Biochemist: Which surface of the target does the binder cover?

Structural biologist: The target is a meiotically up-regulated gene family-domain-containing protein from leotiomyceta. The helical, 92-residue minibinder covers a serine-rich loop, part of a sheet and the C-terminal tail. All structures and outcomes here are computed, and none is measured.

Biochemist: The target's sequence is: MKFTTLVNVALLVTGSLAYSNNCKGSSNSPSITDCQEAIRRIDEGSDYGDGSEFSVGNCYMVYATNGAGEQKLSGKNIRDTAQSILDSCGHHKGSYGTNNCDSCHVTVNYRAPKRF

The binder starts as: QKYTLKELEEILSKFETIFERVNGKLSKEQLRGVLNELYITYDEYEKKYEGKKVSLDEFFKIFKKFVLDNHPDINEKQFDKIHEKALKIALQ

Folding the sequences together gives this model.
């Protein structure tokens, strides 16, 4: 990395430009069943752009680039990222970077039915 | 002032529409996240305050807290600007 010379420790500070993974979400947890179904519906062989949504039931699931353009990404990466959130975040919600751009990420969160 | 849940729902319907209309800075995905938190906050109020009147100010305080706590990629100043404008219009 071009910035490695600024830090002489083995711990490389790459996170300043990388997405900061988190397990944040609303107070409710999405059902693991709905989230697994959302993942199942993602076609591994397809490419998806900014704002692609895969929500099922009370599981909100989206790929987003936060202003970095379409940043088309394979369904396989999106599925793997969503699964990592489910595996690593004890309440089945969070946002993890997809590593194809600095701001590119998958979000999994609880989704209430539309009320208004 | 205090509202019934039905009156709150009517205000929130207007707020949702206006928030979408005056949004100039939040991305499509950030906007969907904000609206999702609006629905979640209302659902919690409906359960907790069934049959009671509620404070509009407390509702929107809790809603904003959910948005900012649960969506760290949302800029607080941008959210506040849109939120304040949308709420003001929704109450007219």
């Amino acid at each position: 990395m071009k910035f490695t010379t600024l830090v002489n420790v083995a711990l490389l500070v790459t996170g300043s430009l990388a997405y900061s993974n988190n397990c944040k979400g609303s107070s409710n947890s999405p059902s693991i069943t709905d989230c697994q179904e959302a993942i199942r519906r993602i076609d591994e062989g397809s490419d998806y752009g900014d704002g692609s949504e895969f929500s099922v039931g009370n599981c909100y699931m989206v790929y987003a680039t936060n202003g970095a353009g379409e940043q088309k990404l394979s369904g396989k990466n999106i599925r793997d990222t969503a699964q990592s959130i489910l595996d690593s975040c004890g309440h089945h919600k969070g946002s993890y970077g997809t590593n194809n751009c600095d701001s590119c990420h998958v979000t999994v969160n609880y989704r209430a039915p539309k009320r208004f | 002032q205090k509202y019934t849940l039905k009156e709150l729902e009517e205000i929130l319907s207007k707020f949702e529409t206006i928030f979408e209309r005056v949004n100039g800075k939040l991305s499509k995905e950030q906007l969907r996240g904000v609206l999702n938190e609006l629905y979640i906050t209302y659902d919690e109020y409906e359960k907790k305050y069934e049959g009671k009147k509620v404070s509009l100010d407390e509702f929107f305080k809790i809603f904003k807290k959910f948005v900012l706590d649960n969506h760290p990629d949302i800029n607080e100043k941008q959210f506040d600007k849109i939120h304040e404008k949308a709420l003001k219009i929704a109450l007219q």

The first variant changes binder Ser13 to Ile and Asn36 to Glu. Ser13 rests on target Phe116, and Asn36 hydrogen-bonds to the backbone of target Tyr110 and Ala112. Tell me whether this affects binding.

Structural biologist: It seems to: predicted binding weakens, and no reliable complex emerges. Glutamate may be too long for those backbone bonds, but either change could be responsible.

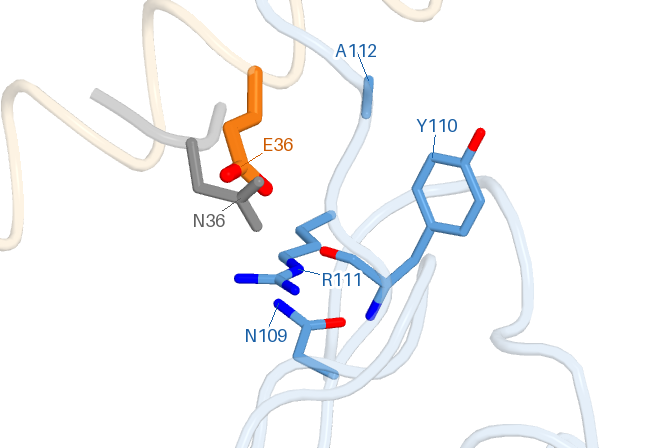
Binder Asn36 to Glu near target Tyr110 and Ala112, with the old side chain gray, the new one orange and target residues blue. These views use one predicted model apiece and draw its polar contacts as dashes; the description keeps to bonds found in a majority of the models.

Biochemist: Next come Phe66 to Lys and His71 to Phe, where the old residues only graze target Ser27 and Asn109, respectively. Does the binder stick better?

Structural biologist: Yes, predicted binding improves greatly, making this the best design so far. Phe71 lies against target Gly25 and Ser26, while Lys66 still only brushes Ser27. Binder Glu37 gains a bond to that serine's backbone. The nonpolar ring may help seat the loop, though the two changes share the credit.

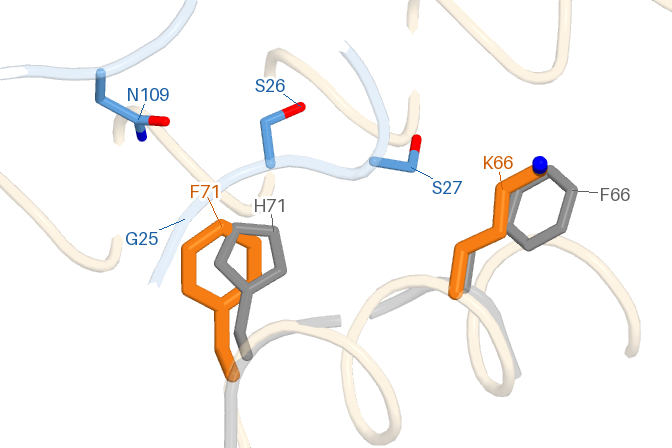
His71 to Phe and Phe66 to Lys near target Gly25, Ser26 and Ser27, with the old binder laid onto the new pose.

Biochemist: Binder Glu37 hydrogen-bonds to target Ser26 and Ser27, and Tyr42 lies against target Arg115 and Phe116. Are Glu37 to Asp and Tyr42 to Gln tolerated together?

Structural biologist: No, predicted affinity falls sharply, with no dependable pose. Shortening the acid and removing the ring could weaken the hold on both loop and tail.

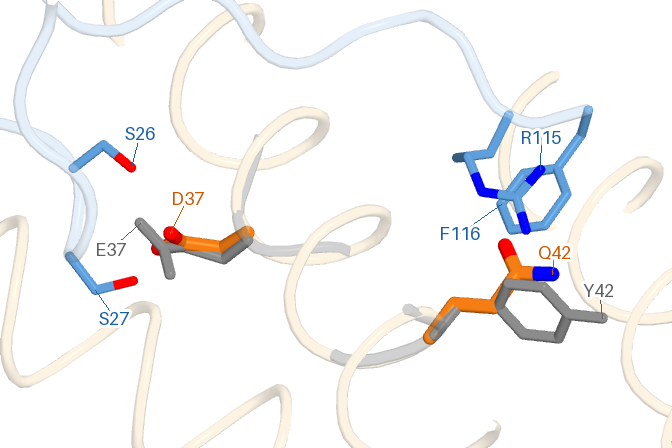
Tyr42 to Gln and Glu37 to Asp near target Ser26, Ser27, Arg115 and Phe116, with the variant laid onto the earlier pose.

Biochemist: Up, down or flat for Ser13 to Pro with Glu37 to Lys? The old residues meet target Phe116 and the loop serines, respectively.

Structural biologist: Far down in the prediction, and the binder finds no convincing placement. Proline may disrupt the first helix, and lysine cannot accept hydrogen bonds as glutamate does.

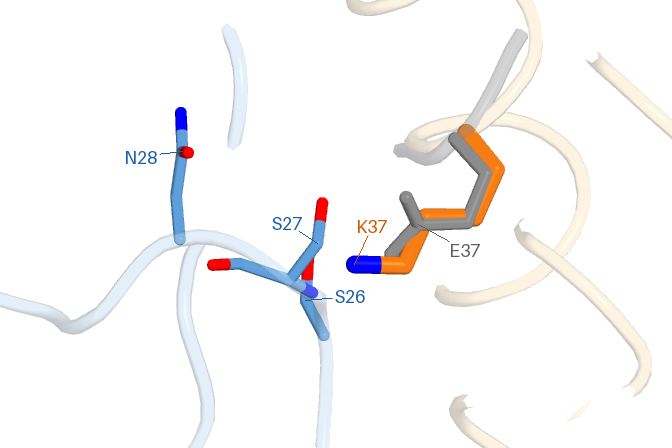
Glu37 to Lys near target Ser26, Ser27 and Asn28, with the variant laid onto the earlier pose.

Biochemist: Binder Leu12 and Ser13 both touch target Phe116. Tell me whether Leu12 to Ser with Ser13 to Tyr affects binding.

Structural biologist: It appears to: modelled binding weakens. Both new residues still touch Phe116, and although contacts appear elsewhere, binder Asp73 loses a salt bridge to target Lys24. Perhaps tyrosine cannot replace the greasy surface that leucine offers the ring.

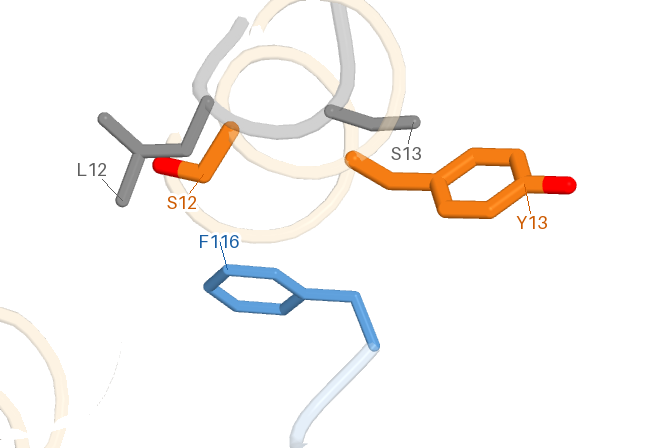
Leu12 to Ser and Ser13 to Tyr beside target Phe116.

Biochemist: Do Asn36 to Asp and Glu37 to Asp give a tighter hold? Asn36 bonds to the backbone of target Tyr110 and Ala112, and Glu37 to Ser26 and Ser27.

Structural biologist: No, predicted binding is much worse. Asp36 keeps the Ala112 bond and touches target Tyr110 and Arg111. Asp37 retains a bond to Ser27 but misses its backbone and Ser26, which suggests it is too short.

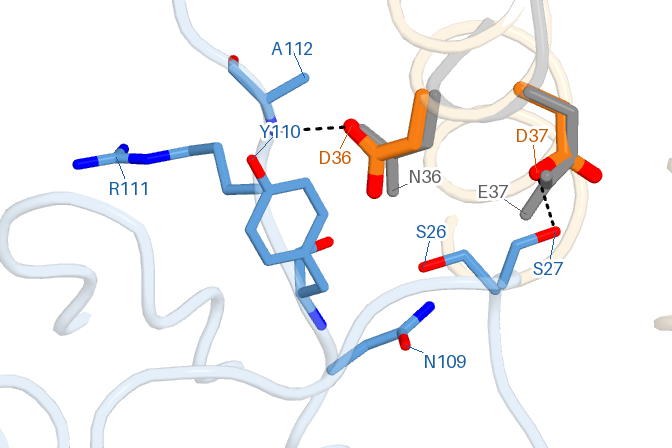
Asn36 to Asp and Glu37 to Asp near target Ser26, Ser27, Tyr110, Arg111 and Ala112.

Biochemist: Is Asn36 to Asp tolerated alone, given asparagine's two bonds to the target backbone?

Structural biologist: Yes, and predicted affinity even improves, so this becomes the best design so far. Asp36 gives up the Tyr110 backbone bond but bonds to target Ser26 and Ala112 and touches Tyr110 and Arg111. It seems to link loop and tail, with a charge that suits the basic surroundings. This also points to Asp37 as the previous variant's problem.

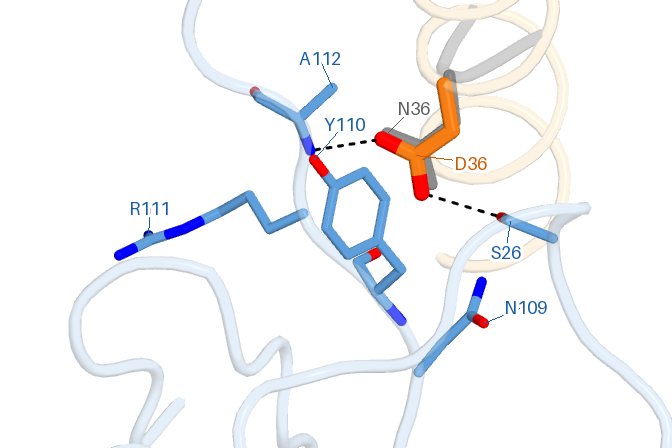
Asn36 to Asp among target Ser26, Tyr110, Arg111 and Ala112.

Biochemist: Binder Tyr39 lies along the target's tail from Ala112 to Phe116. Up, down or flat for Tyr39 to Glu?

Structural biologist: Steeply down, by the prediction, with no trustworthy pose. An acid might look suited to target Lys114 and Arg115, but the tail probably needs the ring's broad surface.

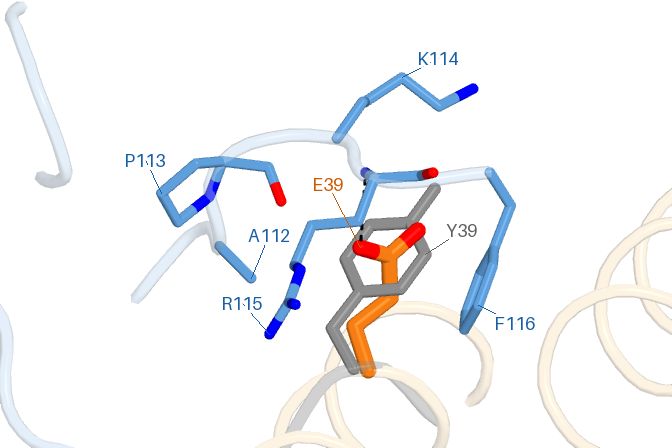
Tyr39 to Glu beside the target's tail, Ala112 to Phe116.

Biochemist: Binder Glu29 bonds to target His105 and touches Thr107, while Lys66 skims Ser27. Tell me whether Glu29 to Tyr with Lys66 to Ala matters.

Structural biologist: It seems to: computed binding weakens. Tyr29 rests on target Tyr60 and His105 without the hydrogen bond, and Ala66 makes no lasting contact. The lost bond may be the cost, but neither change is isolated.

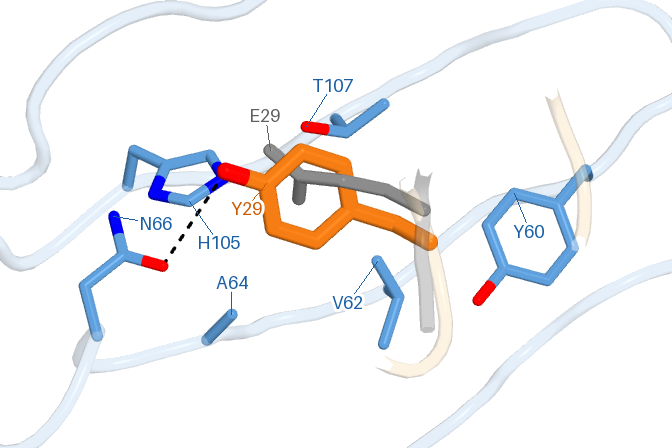
Glu29 to Tyr near target Tyr60, His105 and Thr107.

Biochemist: Binder Glu16 forms a salt bridge with target Lys114 and touches Phe116, and Pro72 touches target Lys24. Would Glu16 to His with Pro72 to Ile bind better?

Structural biologist: No, it is predicted to bind far worse. His16 and Ile72 still touch Phe116 and Lys24, but the salt bridge goes, as does the Asp36 bond to Ser26. Losing the charge may hurt, and so may losing proline's stiffness in the binder's loop.

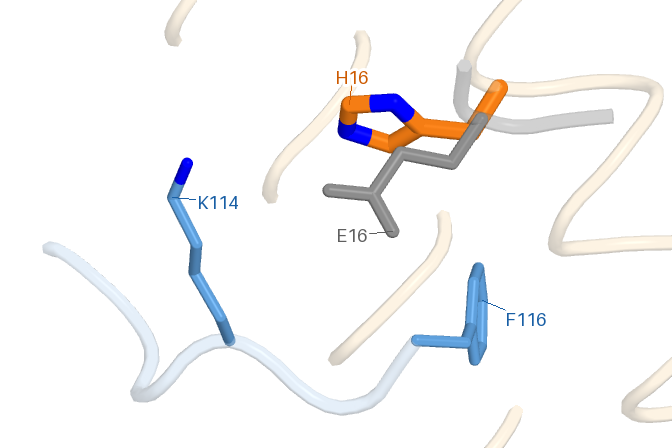
Glu16 to His near target Lys114 and Phe116.

Biochemist: Is Glu16 to Phe tolerated along with Asp73 to Glu? Glu16 holds that Lys114 bridge, and Asp73 makes only slight contact with target Lys24 here.

Structural biologist: No, much of the predicted affinity is lost. Neither new residue keeps a steady contact with the target. Both replacements of Glu16 break the bridge, which suggests the acid matters, although each comes with a second change.

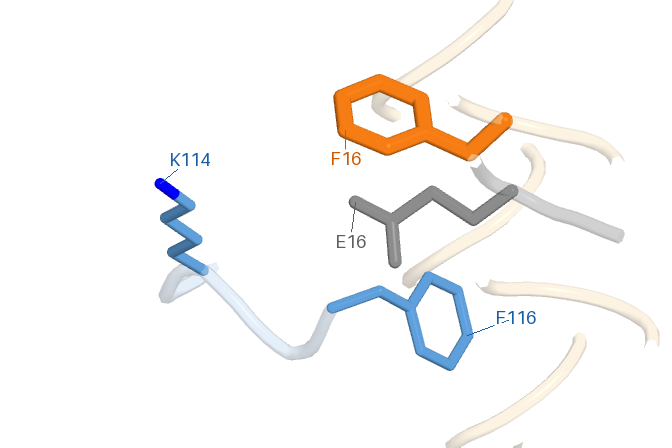
Glu16 to Phe near target Lys114 and Phe116.

Biochemist: Binder Phe71 sits on target Gly25 and Ser26. Up, down or flat for Phe71 to Tyr?

Structural biologist: Down, in the model. Tyr71 keeps those contacts and adds hydrogen bonds to target Asn109 and the Ser26 backbone. However, binder Asp36 loses its bond to Ser26, and Lys28 its bond to the backbone of target Gly51. Accommodating the hydroxyl may shift the binder at a cost greater than the gain.

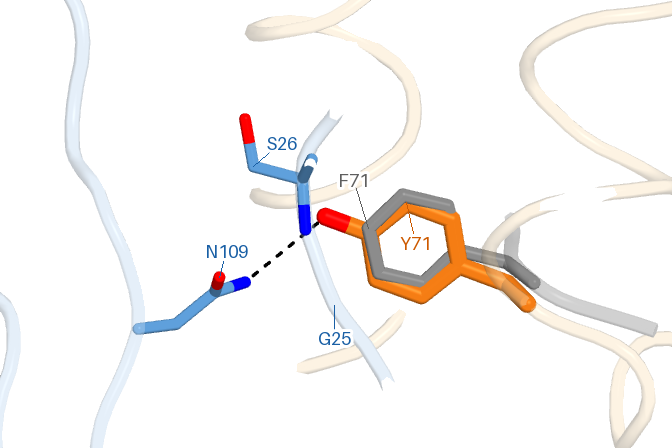
Phe71 to Tyr near target Gly25, Ser26 and Asn109.

Biochemist: Binder Glu9 touches target Phe116, while Asp80 has no regular partner on the target. Tell me whether Glu9 to Lys with Asp80 to Glu affects binding.

Structural biologist: It seems to: predicted binding improves, and both changes enter the best design so far. Lys9 still touches Phe116 and Glu80 stays off the interface, so the contacts do not explain the gain.

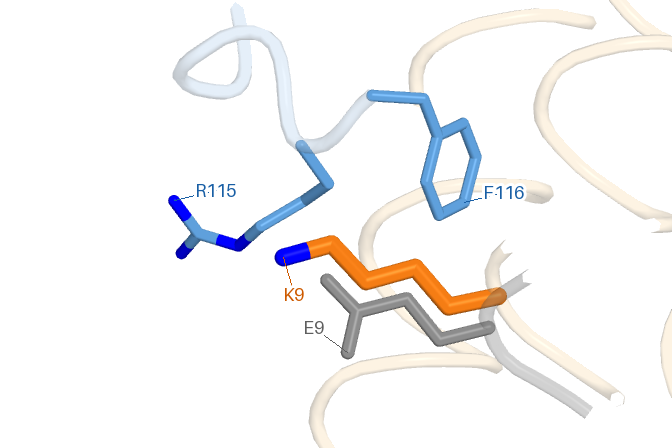
Glu9 to Lys near target Arg115 and Phe116.

Biochemist: Does Tyr39 to Glu with Phe63 to Tyr strengthen the hold? Tyr39 supports the target's tail, and Phe63 makes no consistent target contact.

Structural biologist: No, predicted binding is far weaker, and the complex is left uncertain. Glu39 is similarly damaging alone, so the result says little about Tyr63.

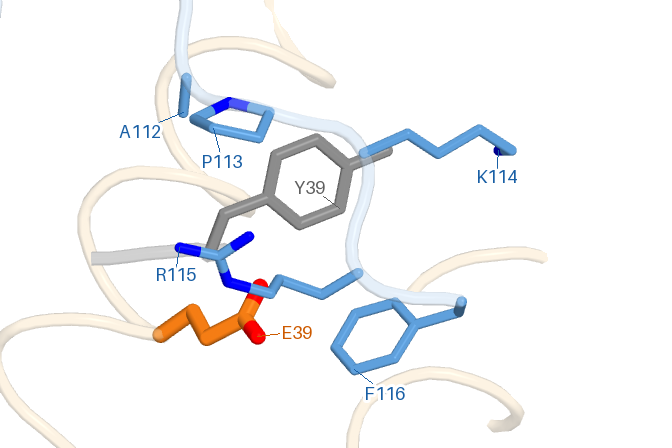
Tyr39 to Glu near target Ala112 to Phe116, with the variant laid onto the earlier pose.

Biochemist: Is Tyr39 to Glu tolerated with Ser13 to Ala? Both old residues touch target Phe116, and the tyrosine reaches back to Ala112.

Structural biologist: No, expected affinity drops heavily, again without a credible pose. Alanine favors helices, but that apparently cannot make up for the missing ring.

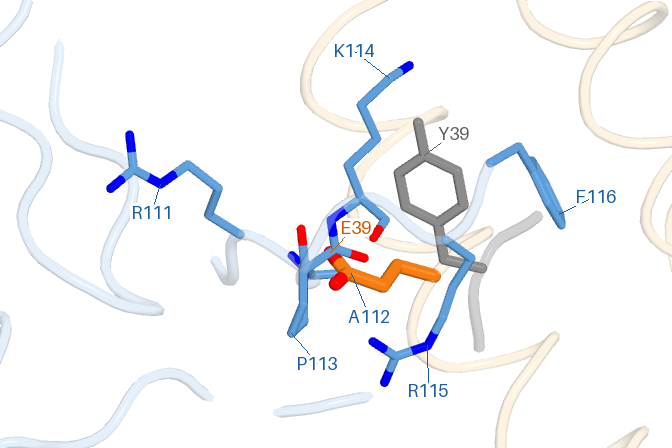
Tyr39 to Glu near target Arg111 to Phe116, with the variant laid onto the earlier pose.

Biochemist: Now take Tyr39 to Glu alone, in the design carrying Lys9 and Glu80, where the tyrosine still spans the tail. Up, down or flat?

Structural biologist: Predicted to be far down. There is a pose this time, with Glu39 touching only target Phe116. Binder Glu16 loses its bridge to Lys114 and Asp36 its bond to Ser26, so the ring may also position neighboring contacts.

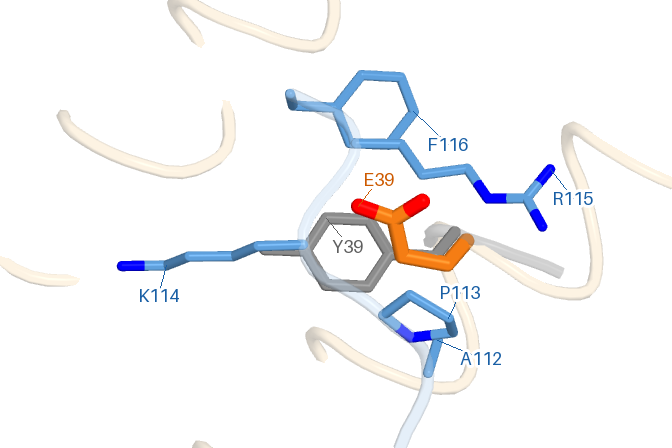
Tyr39 to Glu alongside target Ala112, Pro113, Lys114, Arg115 and Phe116.

Biochemist: Binder Lys28 forms a salt bridge with target Glu53 and bonds to the Gly51 backbone, while Ile62 has no stable target contact. Tell me whether Lys28 to Ser with Ile62 to Val affects binding.

Structural biologist: It seems to: modelled binding weakens greatly. Neither new residue holds the target, and Asp36 lets go of Ser26. Serine lacks the reach and charge for Glu53, though valine might also loosen the binder's own packing.

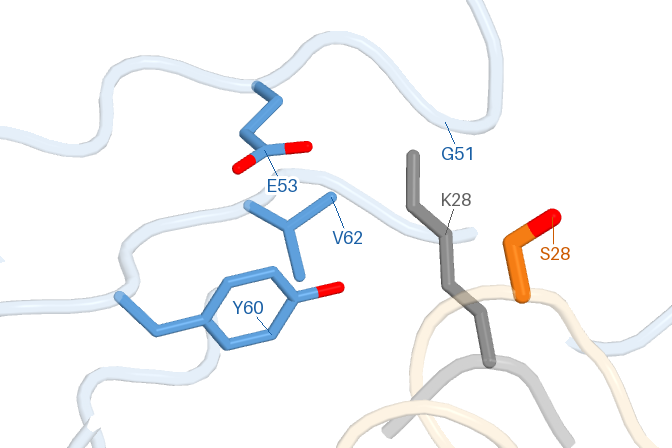
Lys28 to Ser near target Gly51 and Glu53.

Biochemist: Binder Glu37 touches target Ser26 and bonds to Ser27, including its backbone. Does Glu37 to Lys alone make the binder stick better?

Structural biologist: No, predicted binding is much worse, and no reliable pose forms. Together with the aspartate results, this suggests the loop needs both glutamate's hydrogen-bond acceptors and its length.

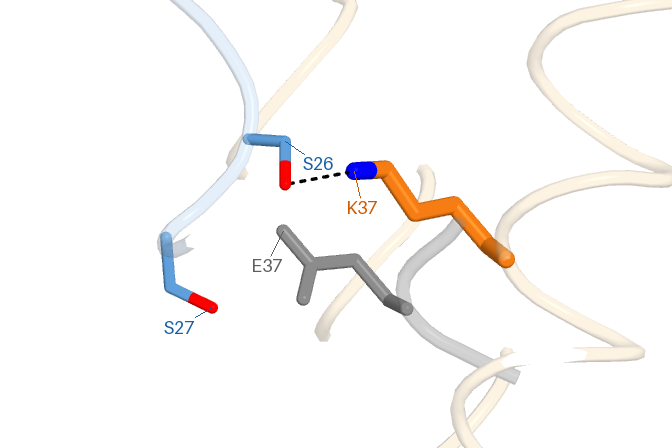
Glu37 to Lys near target Ser26 and Ser27, with the variant laid onto the earlier pose.

Biochemist: Which design is best overall?

Structural biologist: The one carrying Glu9 to Lys, Asn36 to Asp, Phe66 to Lys, His71 to Phe and Asp80 to Glu. It is predicted to bind far better than the starting design, with a confidently modelled interface.

Its sequence is: QKYTLKELKEILSKFETIFERVNGKLSKEQLRGVLDELYITYDEYEKKYEGKKVSLDEFFKIFKKKVLDNFPDINEKQFEKIHEKALKIALQ

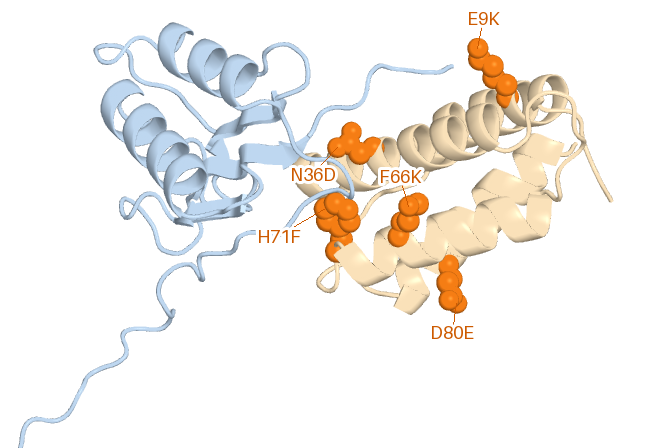
The whole final complex, with the target pale blue, the binder pale orange and side chains that differ from the start as orange spheres.

Biochemist: What does this target want from a binder?

Structural biologist: The predictions favor a hold on both the tail and the serine loop. The clearest cases are binder Tyr39 as a broad ring under the tail, Glu37 as a long acid reaching target Ser27, Asp36 as a short acid linking target Ser26 and Ala112, and Phe71 as a nonpolar ring on target Gly25 and Ser26.

With less certainty, because the evidence comes from paired changes, they favor binder Leu12 and Tyr42 against target Phe116, Glu16 opposite Lys114, Lys28 opposite Glu53, and Glu29 bonded to His105. Binder Asp43 also bridges to target Arg115, though no variant tests it.

They argue against glutamate at binder position 39, aspartate or lysine at 37, and tyrosine at 71, where extra hydrogen bonds come with weaker predicted binding.